User: The target is 3-aminobutyryl-CoA ammonia lyase from Lentzea aerocolonigenes: MTTASLRVRIGGEEGHYGGGLVDGARVLKLFGDVLTEITVRTDGDEGLLSEYTEVKFHAPVRPGDFIEARGSVVRETRLRRVVELTAHKVIAARPDKAETAAEVLAEPELVCTATATTVVPREGS

The starting antibody Fv, with VH and VL each numbered sequentially, is: VH: QVQLVQSGAEVKKPGASVKVSCKASGYTSTNIIINWVRQAPGQGLEWIGWIKLYSGYAKYNEKFKGRVTMTRDTSISTAYMELSRLRSDDTAVYYCATDGNYTTPELAYWGQGTLVTVSS VL: DIQMTQSPSSLSASVGDRVTITCKASQNVDDYLAWFQQKPGKAPKALIYSATNLQSGVPSRFSGSGSGTDFTLTISSLQPEDFATYYCQQTSVTPETFGQGTKLEIK

In silico complex, binder last:
């Protein structure tokens, strides 16, 4: 089945809650990018997000963290691609040690899981 | 708007083959999928399979395995369904159909149908 | 294969009646179900997609409900042009399958 992944560093400008945490919507943005790549691979089209059936946030994300989002198609019909998504923190910012300190995690920390459905437009308007 | 225009009616003898065409127009996506569905006289609808018009990737109903082949010619936006080793119970109207936009999906557009009569 | 069983196979009704047609899948198809109307000599016409969504251009007296295995098509106030045969179709699992049809006749 088709998979895709994306690793990004969360920038300092992405902090919203007094600068210490990143909005959960940022993780969903990563998932959106992963879903788009999946649809390009399966259908040659960026596709459209139809729905999330489940989204769970397991841990906070902070500016300076490196997040890896992964998606895997778990169900495919003629019309729909159902994708299971995970996001892990692979490098954690360590402002408690120093302003620019960071730690490569021995075990990535699960941040978010989701299930999404994409559809691919089959005709124009 | 998407339109599907099929080839004309055919009369065949048992053991022969038939190839029905379906020309698509009015679409703007390379992801158009053409479904083939048949209906015997007085009977319900039966799904034969679908083909992606541009890639040629297809899915078939196993009931027809070995007898049906779906192909396409992208230069004229046309899908084909060929059924071989015809039997009298293959007498049916054969439809092509395609999905709409993501807001109007399952088989929104249908061809006019092609009557295939198999008789000795 | 997923079997789609429609009930009733036929029914008679009068203009203005509320009509309910059911479709039962032999296993879960989520909401990957469509409804079609067919008149004699014509190709099927799409009515409902994704179990509950009205196709563009279809009158609002038509509605769909259900998910999983049990689905219903409802015509809230029957009109003369609604006398036809109705089919459900699942698109969740290959081979895609249709119900056997429900013929709606004028009483």
């Amino acid at each position: 089945m088709t998979t895709a992944s994306l690793r990004v560093r969360i920038g300092g400008e992405e902090g919203h809650y007094g600068g210490g945490l990143v909005d959960g919507a940022r993780v969903l943005k990563l998932f959106g990018d992963v879903l788009t790549e999946i649809t390009v691979r399966t259908d040659g089209d960026e596709g459209l997000l139809s729905e999330y059936t489940e989204v769970k946030f397991h841990a906070p994300v902070r500016p300076g963290d490196f997040i890896e989002a992964r998606g895997s198609v778990v169900r495919e019909t003629r019309l729909r691609r159902v994708v299971e998504l995970t996001a892990h923190k692979v490098i954690a910012a360590r402002p408690d040690k120093a302003e620019t300190a960071a730690e490569v995690l021995a075990e990535p920390e699960l941040v978010c899981t989701a299930t999404a459905t994409t559809v691919v437009p089959r005709e124009g308007s | 708007q998407v339109q599907l225009v099929q080839s004309g009616a055919e009369v065949k003898k048992p053991g022969a083959s038939v190839k029905v065409s379906c020309k698509a127009s009015g679409y703007t996506s390379t992801n158009i999928i053409i479904n083939w569905v048949r209906q015997a006289p007085g009977q319900g609808l039966e799904w034969i399979g679908w083909i992606k018009l541009y890639s040629g990737y297809a899915k078939y109903n196993e009931k027809f395995k070995g007898r049906v082949t779906m192909t396409r010619d992208t230069s004229i936006s046309t899908a084909y369904m060929e059924l071989s080793r015809l039997r009298s119970d293959d007498t049916a109207v054969y439809y092509c159909a395609t999905d709409g936009n993501y807001t109007t999906p399952e088989l929104a557009y249908w061809g006019q149908g092609t009557l295939v009569t198999v008789s000795s | 294969d997923i079997q789609m069983t429609q009930s009733p196979s036929s029914l008679s009704a009068s203009v203005g009646d509320r009509v309910t047609i059911t479709c039962k899948a032999s296993q879960n198809v989520d909401d990957y179900l469509a409804w079609f109307q067919q008149k004699p000599g014509k190709a099927p016409k799409a009515l409902i997609y994704s179990a509950t969504n009205l196709q563009s251009g279809v009158p609002s007296r038509f509605s769909g409900s259900g998910s999983g295995t049990d689905f219903t098509l409802t015509i809230s106030s029957l009109q003369p042009e609604d006398f036809a045969t109705y089919y459900c179709q699942q698109t969740s699992v290959t081979p895609e399958t249709f119900g056997q049809g429900t013929k709606l006749e004028i009483k």

Reply: Every structure and outcome here reflects a computed prediction of the interface, not a laboratory measurement.

User: The first variant has VH Y54K and T103G, where neither original residue keeps steady contact with the target. Would you expect a stronger or weaker binder?

Reply: Stronger, by prediction, so both mutations carry forward. VH K54 hydrogen bonds to the backbone of target D43, and VH G103 grazes target L79. Lysine may suit the acidic surroundings, and glycine may ease the turn of CDR-H3, but their effects cannot be separated.

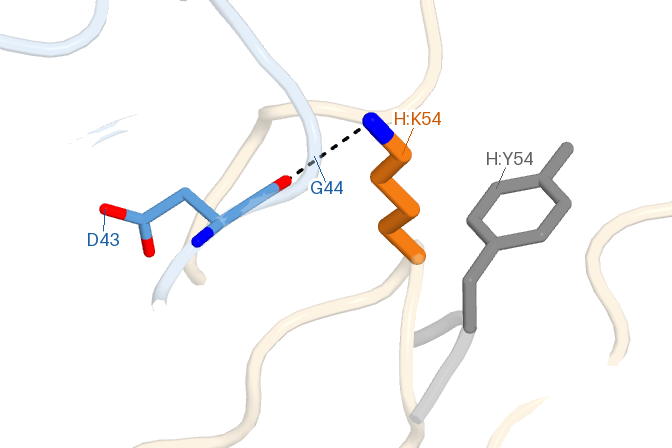
VH Y54K beside target D43 and G44, with the old side chain gray, the new one orange and target residues blue. Here and below, any dashes link polar atoms that lie close in one sampled model; the text counts only contacts that most of the models share.

User: VH D99 forms a salt bridge with target R78, rests against L79 and makes a backbone hydrogen bond to R122, while VH T104 brushes target R80. Does VH D99F with T104S weaken or strengthen the association?

Reply: It is predicted to weaken it, and is dropped. The binder shifts, with VH F99 against target L79 and the VH S104 backbone bonding to target R122. Phenylalanine cannot balance the charge of target R78, a likely cost.

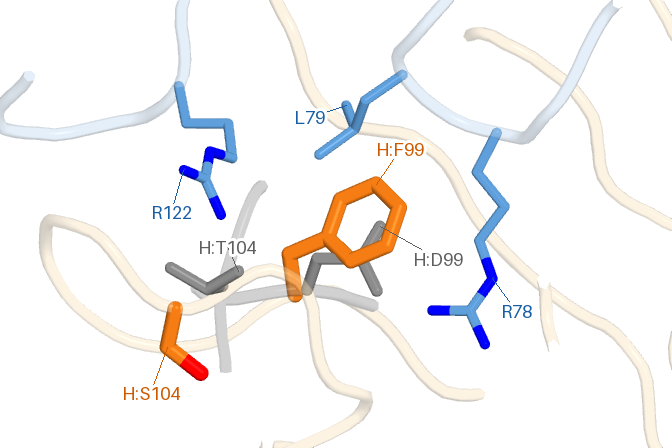
VH D99F and T104S with target R78, L79 and R122.

User: Neither VH Y57 nor P105 has a steady target partner. What is the net effect of VH Y57F and P105E on the best design so far?

Reply: A net loss in predicted binding, so neither is kept. VH E105 hydrogen bonds to target T77 and the backbone of R78 and L79, while VH K54 loses its bond to target D43. VH F57 finds no partner, and the contacts do not clearly explain the loss.

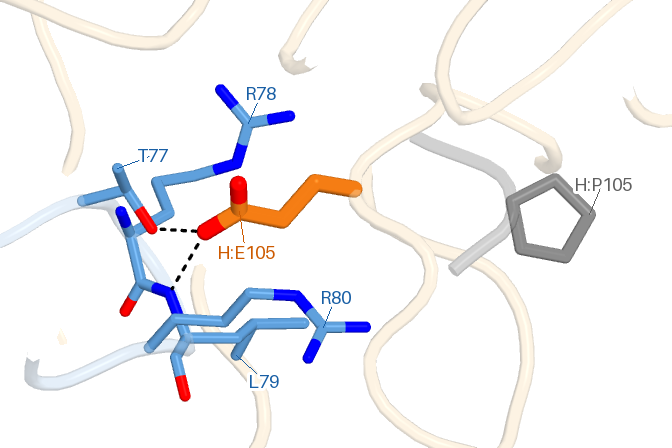
VH P105E with target T77, R78, L79 and R80.

User: VH I33 lies against target R78, and VH K52 forms a salt bridge with target D43. Does VH I33Y with K52L improve binding, or is it a liability?

Reply: The pair is a large predicted liability and is discarded. The binder cannot be placed reliably, leaving no new contacts to read. Removing the charged partner of target D43 is a plausible cause, though neither mutation is tested alone.

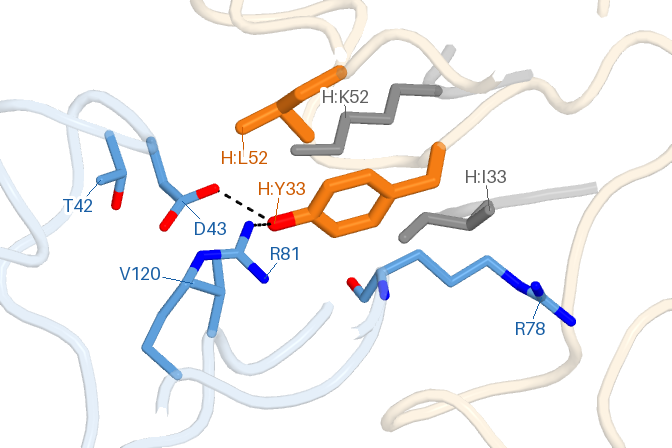
VH I33Y and K52L with target D43, R78 and R81.

User: VH K52E reverses the charge facing target D43, and VL T91D replaces a threonine that touches target L79. Would you call the result stronger or weaker?

Reply: Far weaker in the prediction, so it is set aside. No dependable arrangement emerges. VH E52 may repel target D43, and VL D91 may put a charge uncomfortably near the hydrophobic target L79.

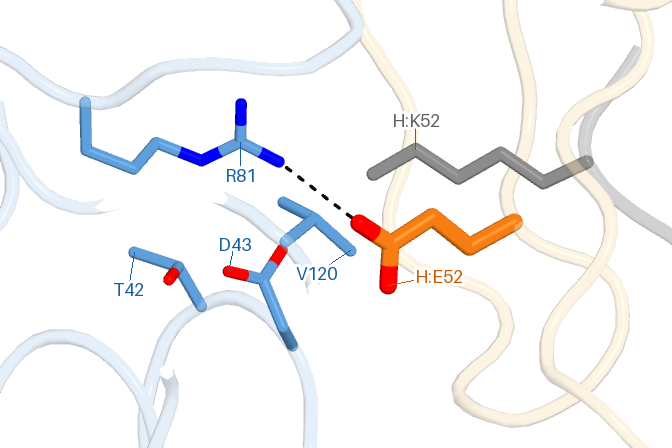
VH K52E with target T42, D43 and R81.

User: Now pair VH I33Y with P105E. The isoleucine touches target R78, and the proline has no steady contact. Does this weaken or strengthen the association?

Reply: It strengthens the modelled association, and both mutations join the best design so far. The binder repositions. VH Y33 hydrogen bonds to target D43 and R81 and lies against D43, R78 and L79. VH E105 again bonds to target T77 and the backbone of R78 and L79.

Tyrosine seems to link two patches with its ring and hydroxyl, while glutamate suits a loop offering hydrogen bond donors. Each has also appeared in a losing pair, which casts suspicion on their earlier partners, VH K52L and Y57F.

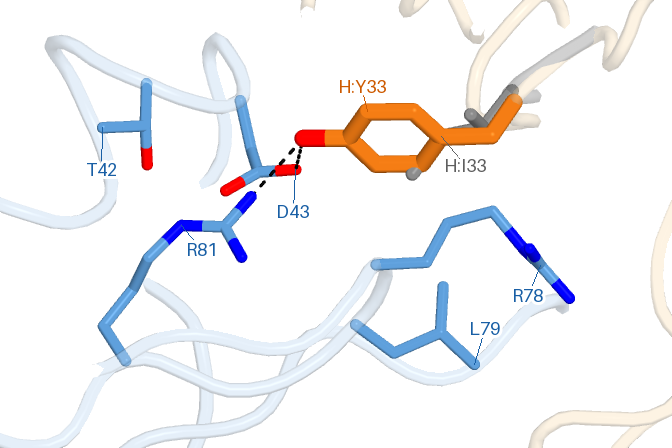
VH I33Y with target D43, R78, L79 and R81.

User: VH N101 hydrogen bonds to target R122, and VL D30 forms a salt bridge with target R75. What is the net effect of VH N101I with VL D30Q?

Reply: A net loss in computed binding, so both original residues stay. VH I101 only skims target R122 and E123, and VL Q30 hardly reaches target R75. Each mutation gives up a polar interaction with an arginine, and either could be responsible.

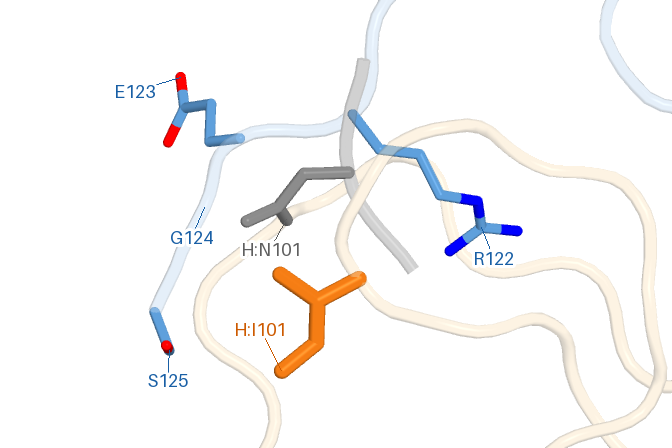
VH N101I with target R122 and E123.

User: VH S55 bonds to the backbone of target T42 and touches D43, while VH D99 still pairs with target R78. Does VH S55E with D99F improve binding, or is it a liability?

Reply: It is predicted to be a severe liability and is rejected. The binder's placement becomes uncertain. Losing the salt bridge probably hurts again, and VH E55 may add repulsion near target D43.

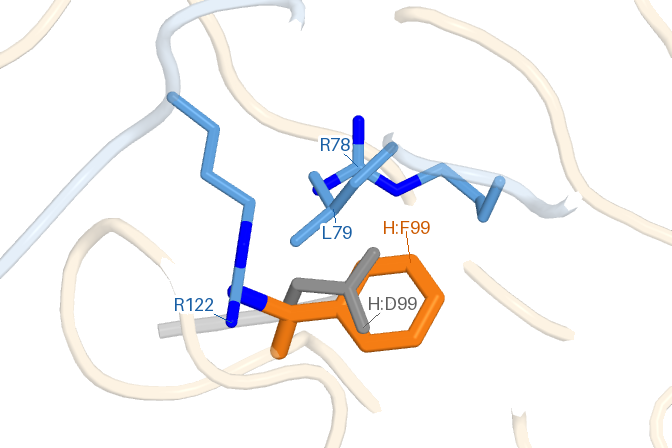
VH D99F with target R78, L79 and R122.

User: VH Y57 now hydrogen bonds to target E76 and touches T42 and R81, while VH E105 grips the target loop from T77 to L79. Would VH Y57R with E105L give a stronger or weaker binder?

Reply: A much weaker one, as modelled, so neither is retained. The binder moves, and VH R57 forms a salt bridge with target E76 but sits near the positive R81. VH L105 has no steady contact. The lost loop bonds and the repulsion probably outweigh the new bridge.

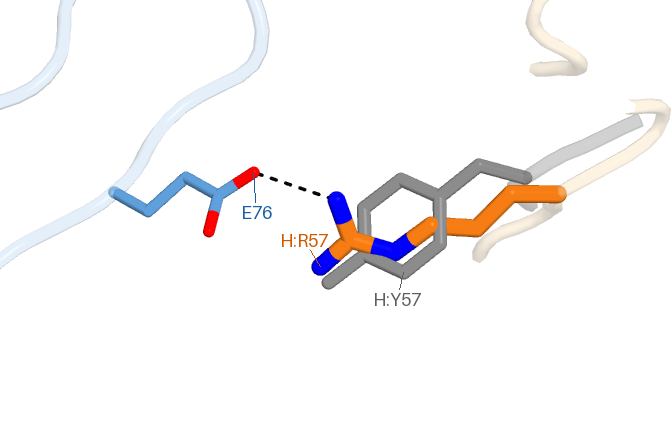
VH Y57R with target E76.

User: VH Y57F removes the hydroxyl from the ring facing target E76, and VH G103T replaces a glycine whose backbone bonds to target R80. Does this variant weaken or strengthen the association?

Reply: It greatly weakens the predicted association and is dropped. With no trustworthy structure, the cause is uncertain. The hydroxyl's hydrogen bond may matter, or threonine may restrict a backbone shape that glycine allows.

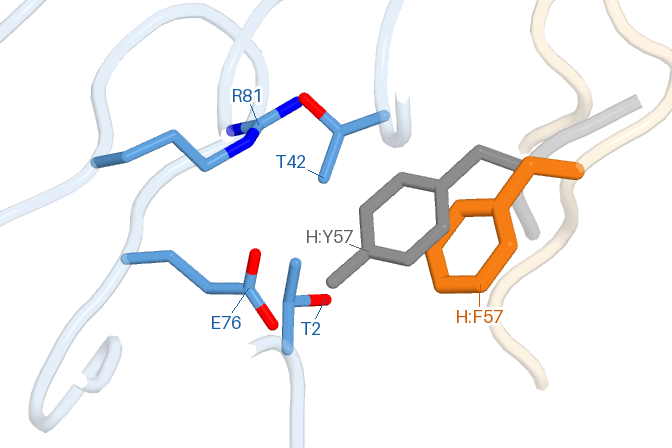
VH Y57F with target T42, E76 and R81.

User: VH Y27 lightly touches target R122 and E123, and VL Y32 rests against target T77 and R80. What is the net effect of VH Y27K with VL Y32I?

Reply: A net loss in expected binding, so both tyrosines remain. VH K27 just reaches target R122, VL I32 only grazes target T77, and VL D30 loses its salt bridge with target R75. The VL ring may support that whole patch, though lysine near an arginine could also contribute.

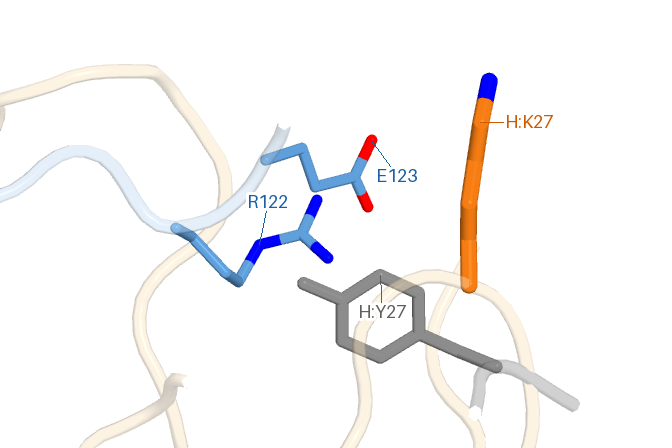
VH Y27K with target R122 and E123.

User: VH T104 brushes target L79, and VL T94 has no steady contact. Does VH T104V with VL T94P improve binding, or is it a liability?

Reply: It improves predicted binding, and both carry forward. VH V104 skims target L79 and R80, and VL P94 skims target E76. Elsewhere, VH L107 settles against target R78, while VH N101 loses its bond to target R122 and VH Y57 its contact with target R81. These contacts do not readily explain the gain, which might come from loop shape.

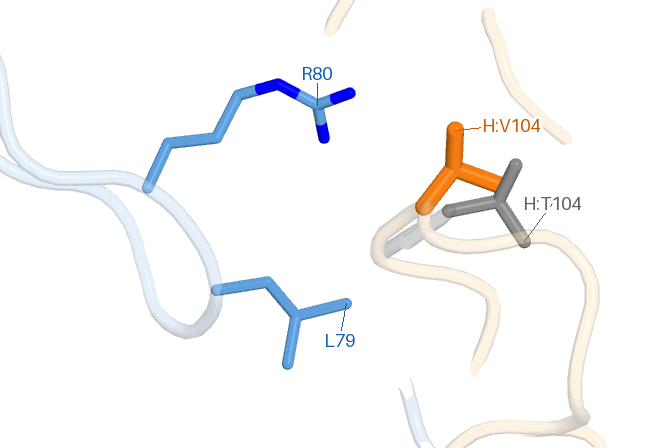
VH T104V with target L79 and R80.

User: VH K52 still forms its salt bridge with target D43, and VL V93 grazes target R75. Would VH K52L with VL V93S be stronger or weaker?

Reply: Far weaker by prediction, so it is not kept. VH L52 touches target D43 but cannot pair with its charge, and VL S93 brushes target E76. VH Y33 also stops resting against target D43. The missing salt bridge is the likeliest cause.

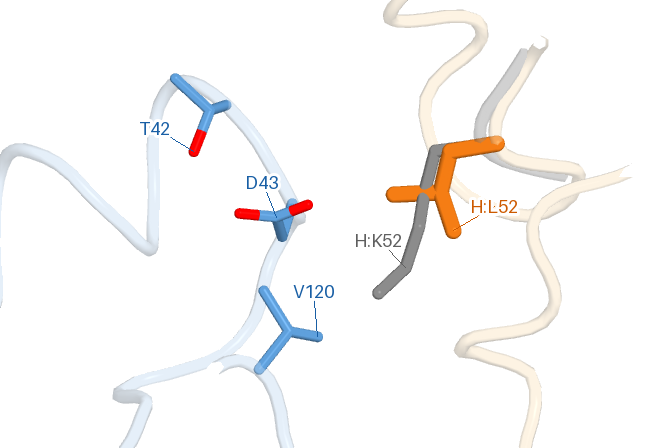
VH K52L with target T42, D43 and V120.

User: Suppose VH K52L comes with VH S55T, at the serine that bonds to the backbone of target T42 and touches D43. Does that weaken or strengthen the association?

Reply: It sharply weakens the computed association and is discarded. VH T55 preserves the serine's contacts, whereas VH L52 meets target D43 without a salt bridge. That points toward the loss of lysine.

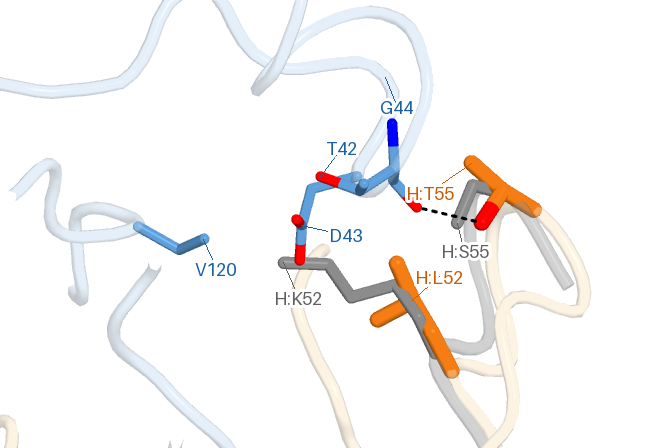
VH S55T and K52L with target T42, D43 and G44.

User: VL T91 now lightly touches target T77 and R78. What is the net effect of VL T91V together with VH K52L, opposite target D43?

Reply: A large net loss in predicted binding, leaving the best design so far unchanged. VL V91 keeps the same light contacts, while the salt bridge to target D43 disappears again. Every variant replacing VH K52 fares far worse whatever accompanies it, suggesting that its positive charge matters.

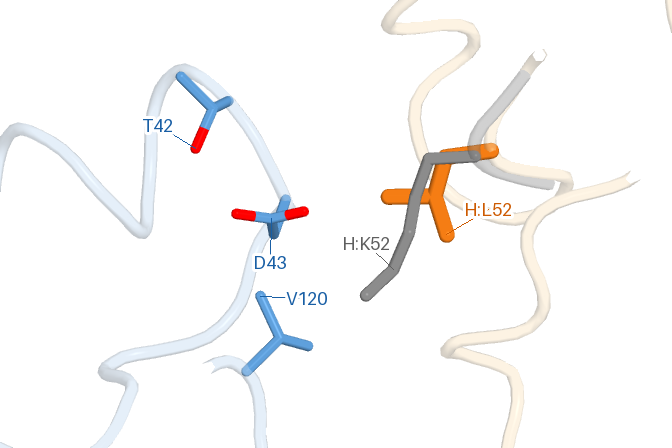
VH K52L beside target T42, D43 and V120.

User: VH S55 bonds to the backbone of target T42, and VH Y57 touches target T42 and hydrogen bonds to E76. Does VH S55T with Y57F improve binding, or is it a liability?

Reply: It is a major liability in the prediction and is dropped. VH T55 bonds to the backbone of target D43 instead, and VH F57 leaves target E76 to lie against T42, D43 and G44. The tyrosine hydroxyl may anchor the ring, although VH Y57F also appears in a losing pair before that bond forms, so the bond may be only part of the reason.

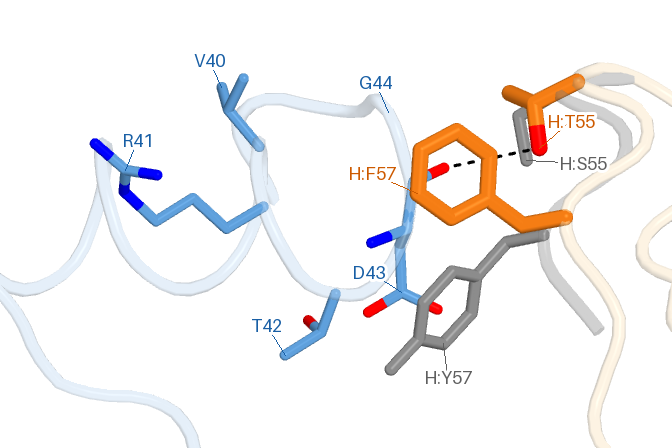
VH Y57F and S55T with target T42, D43 and G44.

User: Which design is best overall?

Reply: The one carrying VH I33Y, Y54K, T103G, T104V and P105E with VL T94P. It is predicted to bind far better than the start, with a confidently modelled interface.

Its sequence is: VH: QVQLVQSGAEVKKPGASVKVSCKASGYTSTNIYINWVRQAPGQGLEWIGWIKLKSGYAKYNEKFKGRVTMTRDTSISTAYMELSRLRSDDTAVYYCATDGNYGVEELAYWGQGTLVTVSS VL: DIQMTQSPSSLSASVGDRVTITCKASQNVDDYLAWFQQKPGKAPKALIYSATNLQSGVPSRFSGSGSGTDFTLTISSLQPEDFATYYCQQTSVPPETFGQGTKLEIK

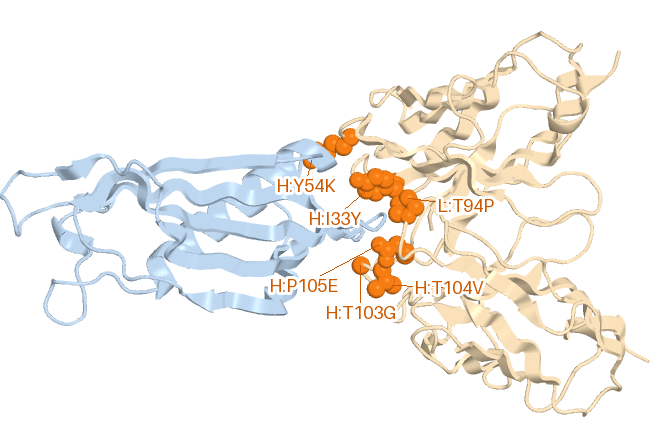
The whole final complex, with the target pale blue, the binder pale orange and side chains that differ from the start as orange spheres.

User: What does this target want from a binder?

Reply: The predictions favor charges matched patch by patch. Target R78 takes acidic partners, VH D99 and VL E96, with a hydrogen bond from VH N35 and packing from VH Y33, W50 and L107. Target R75 pairs with VL D30. The acidic target D43 and E76 take lysines, VH K52 and K59.

They also favor tyrosines that both pack and hydrogen bond, VH Y33 at target D43 and R81 and VH Y57 at target E76, along with the VL Y32 ring against target T77 and R80. Glutamate at VH 105 holds the target loop from T77 to L79, and glycine at VH 103 offers its backbone to target R80.

Because the mutations come in pairs, individual roles remain inferences. The predictions most consistently disfavor replacing VH K52, putting phenylalanine in place of VH D99, and exchanging VH Y57 for phenylalanine or arginine. Keeping a hydrophobic contact at these positions does not appear to make up for a lost polar interaction.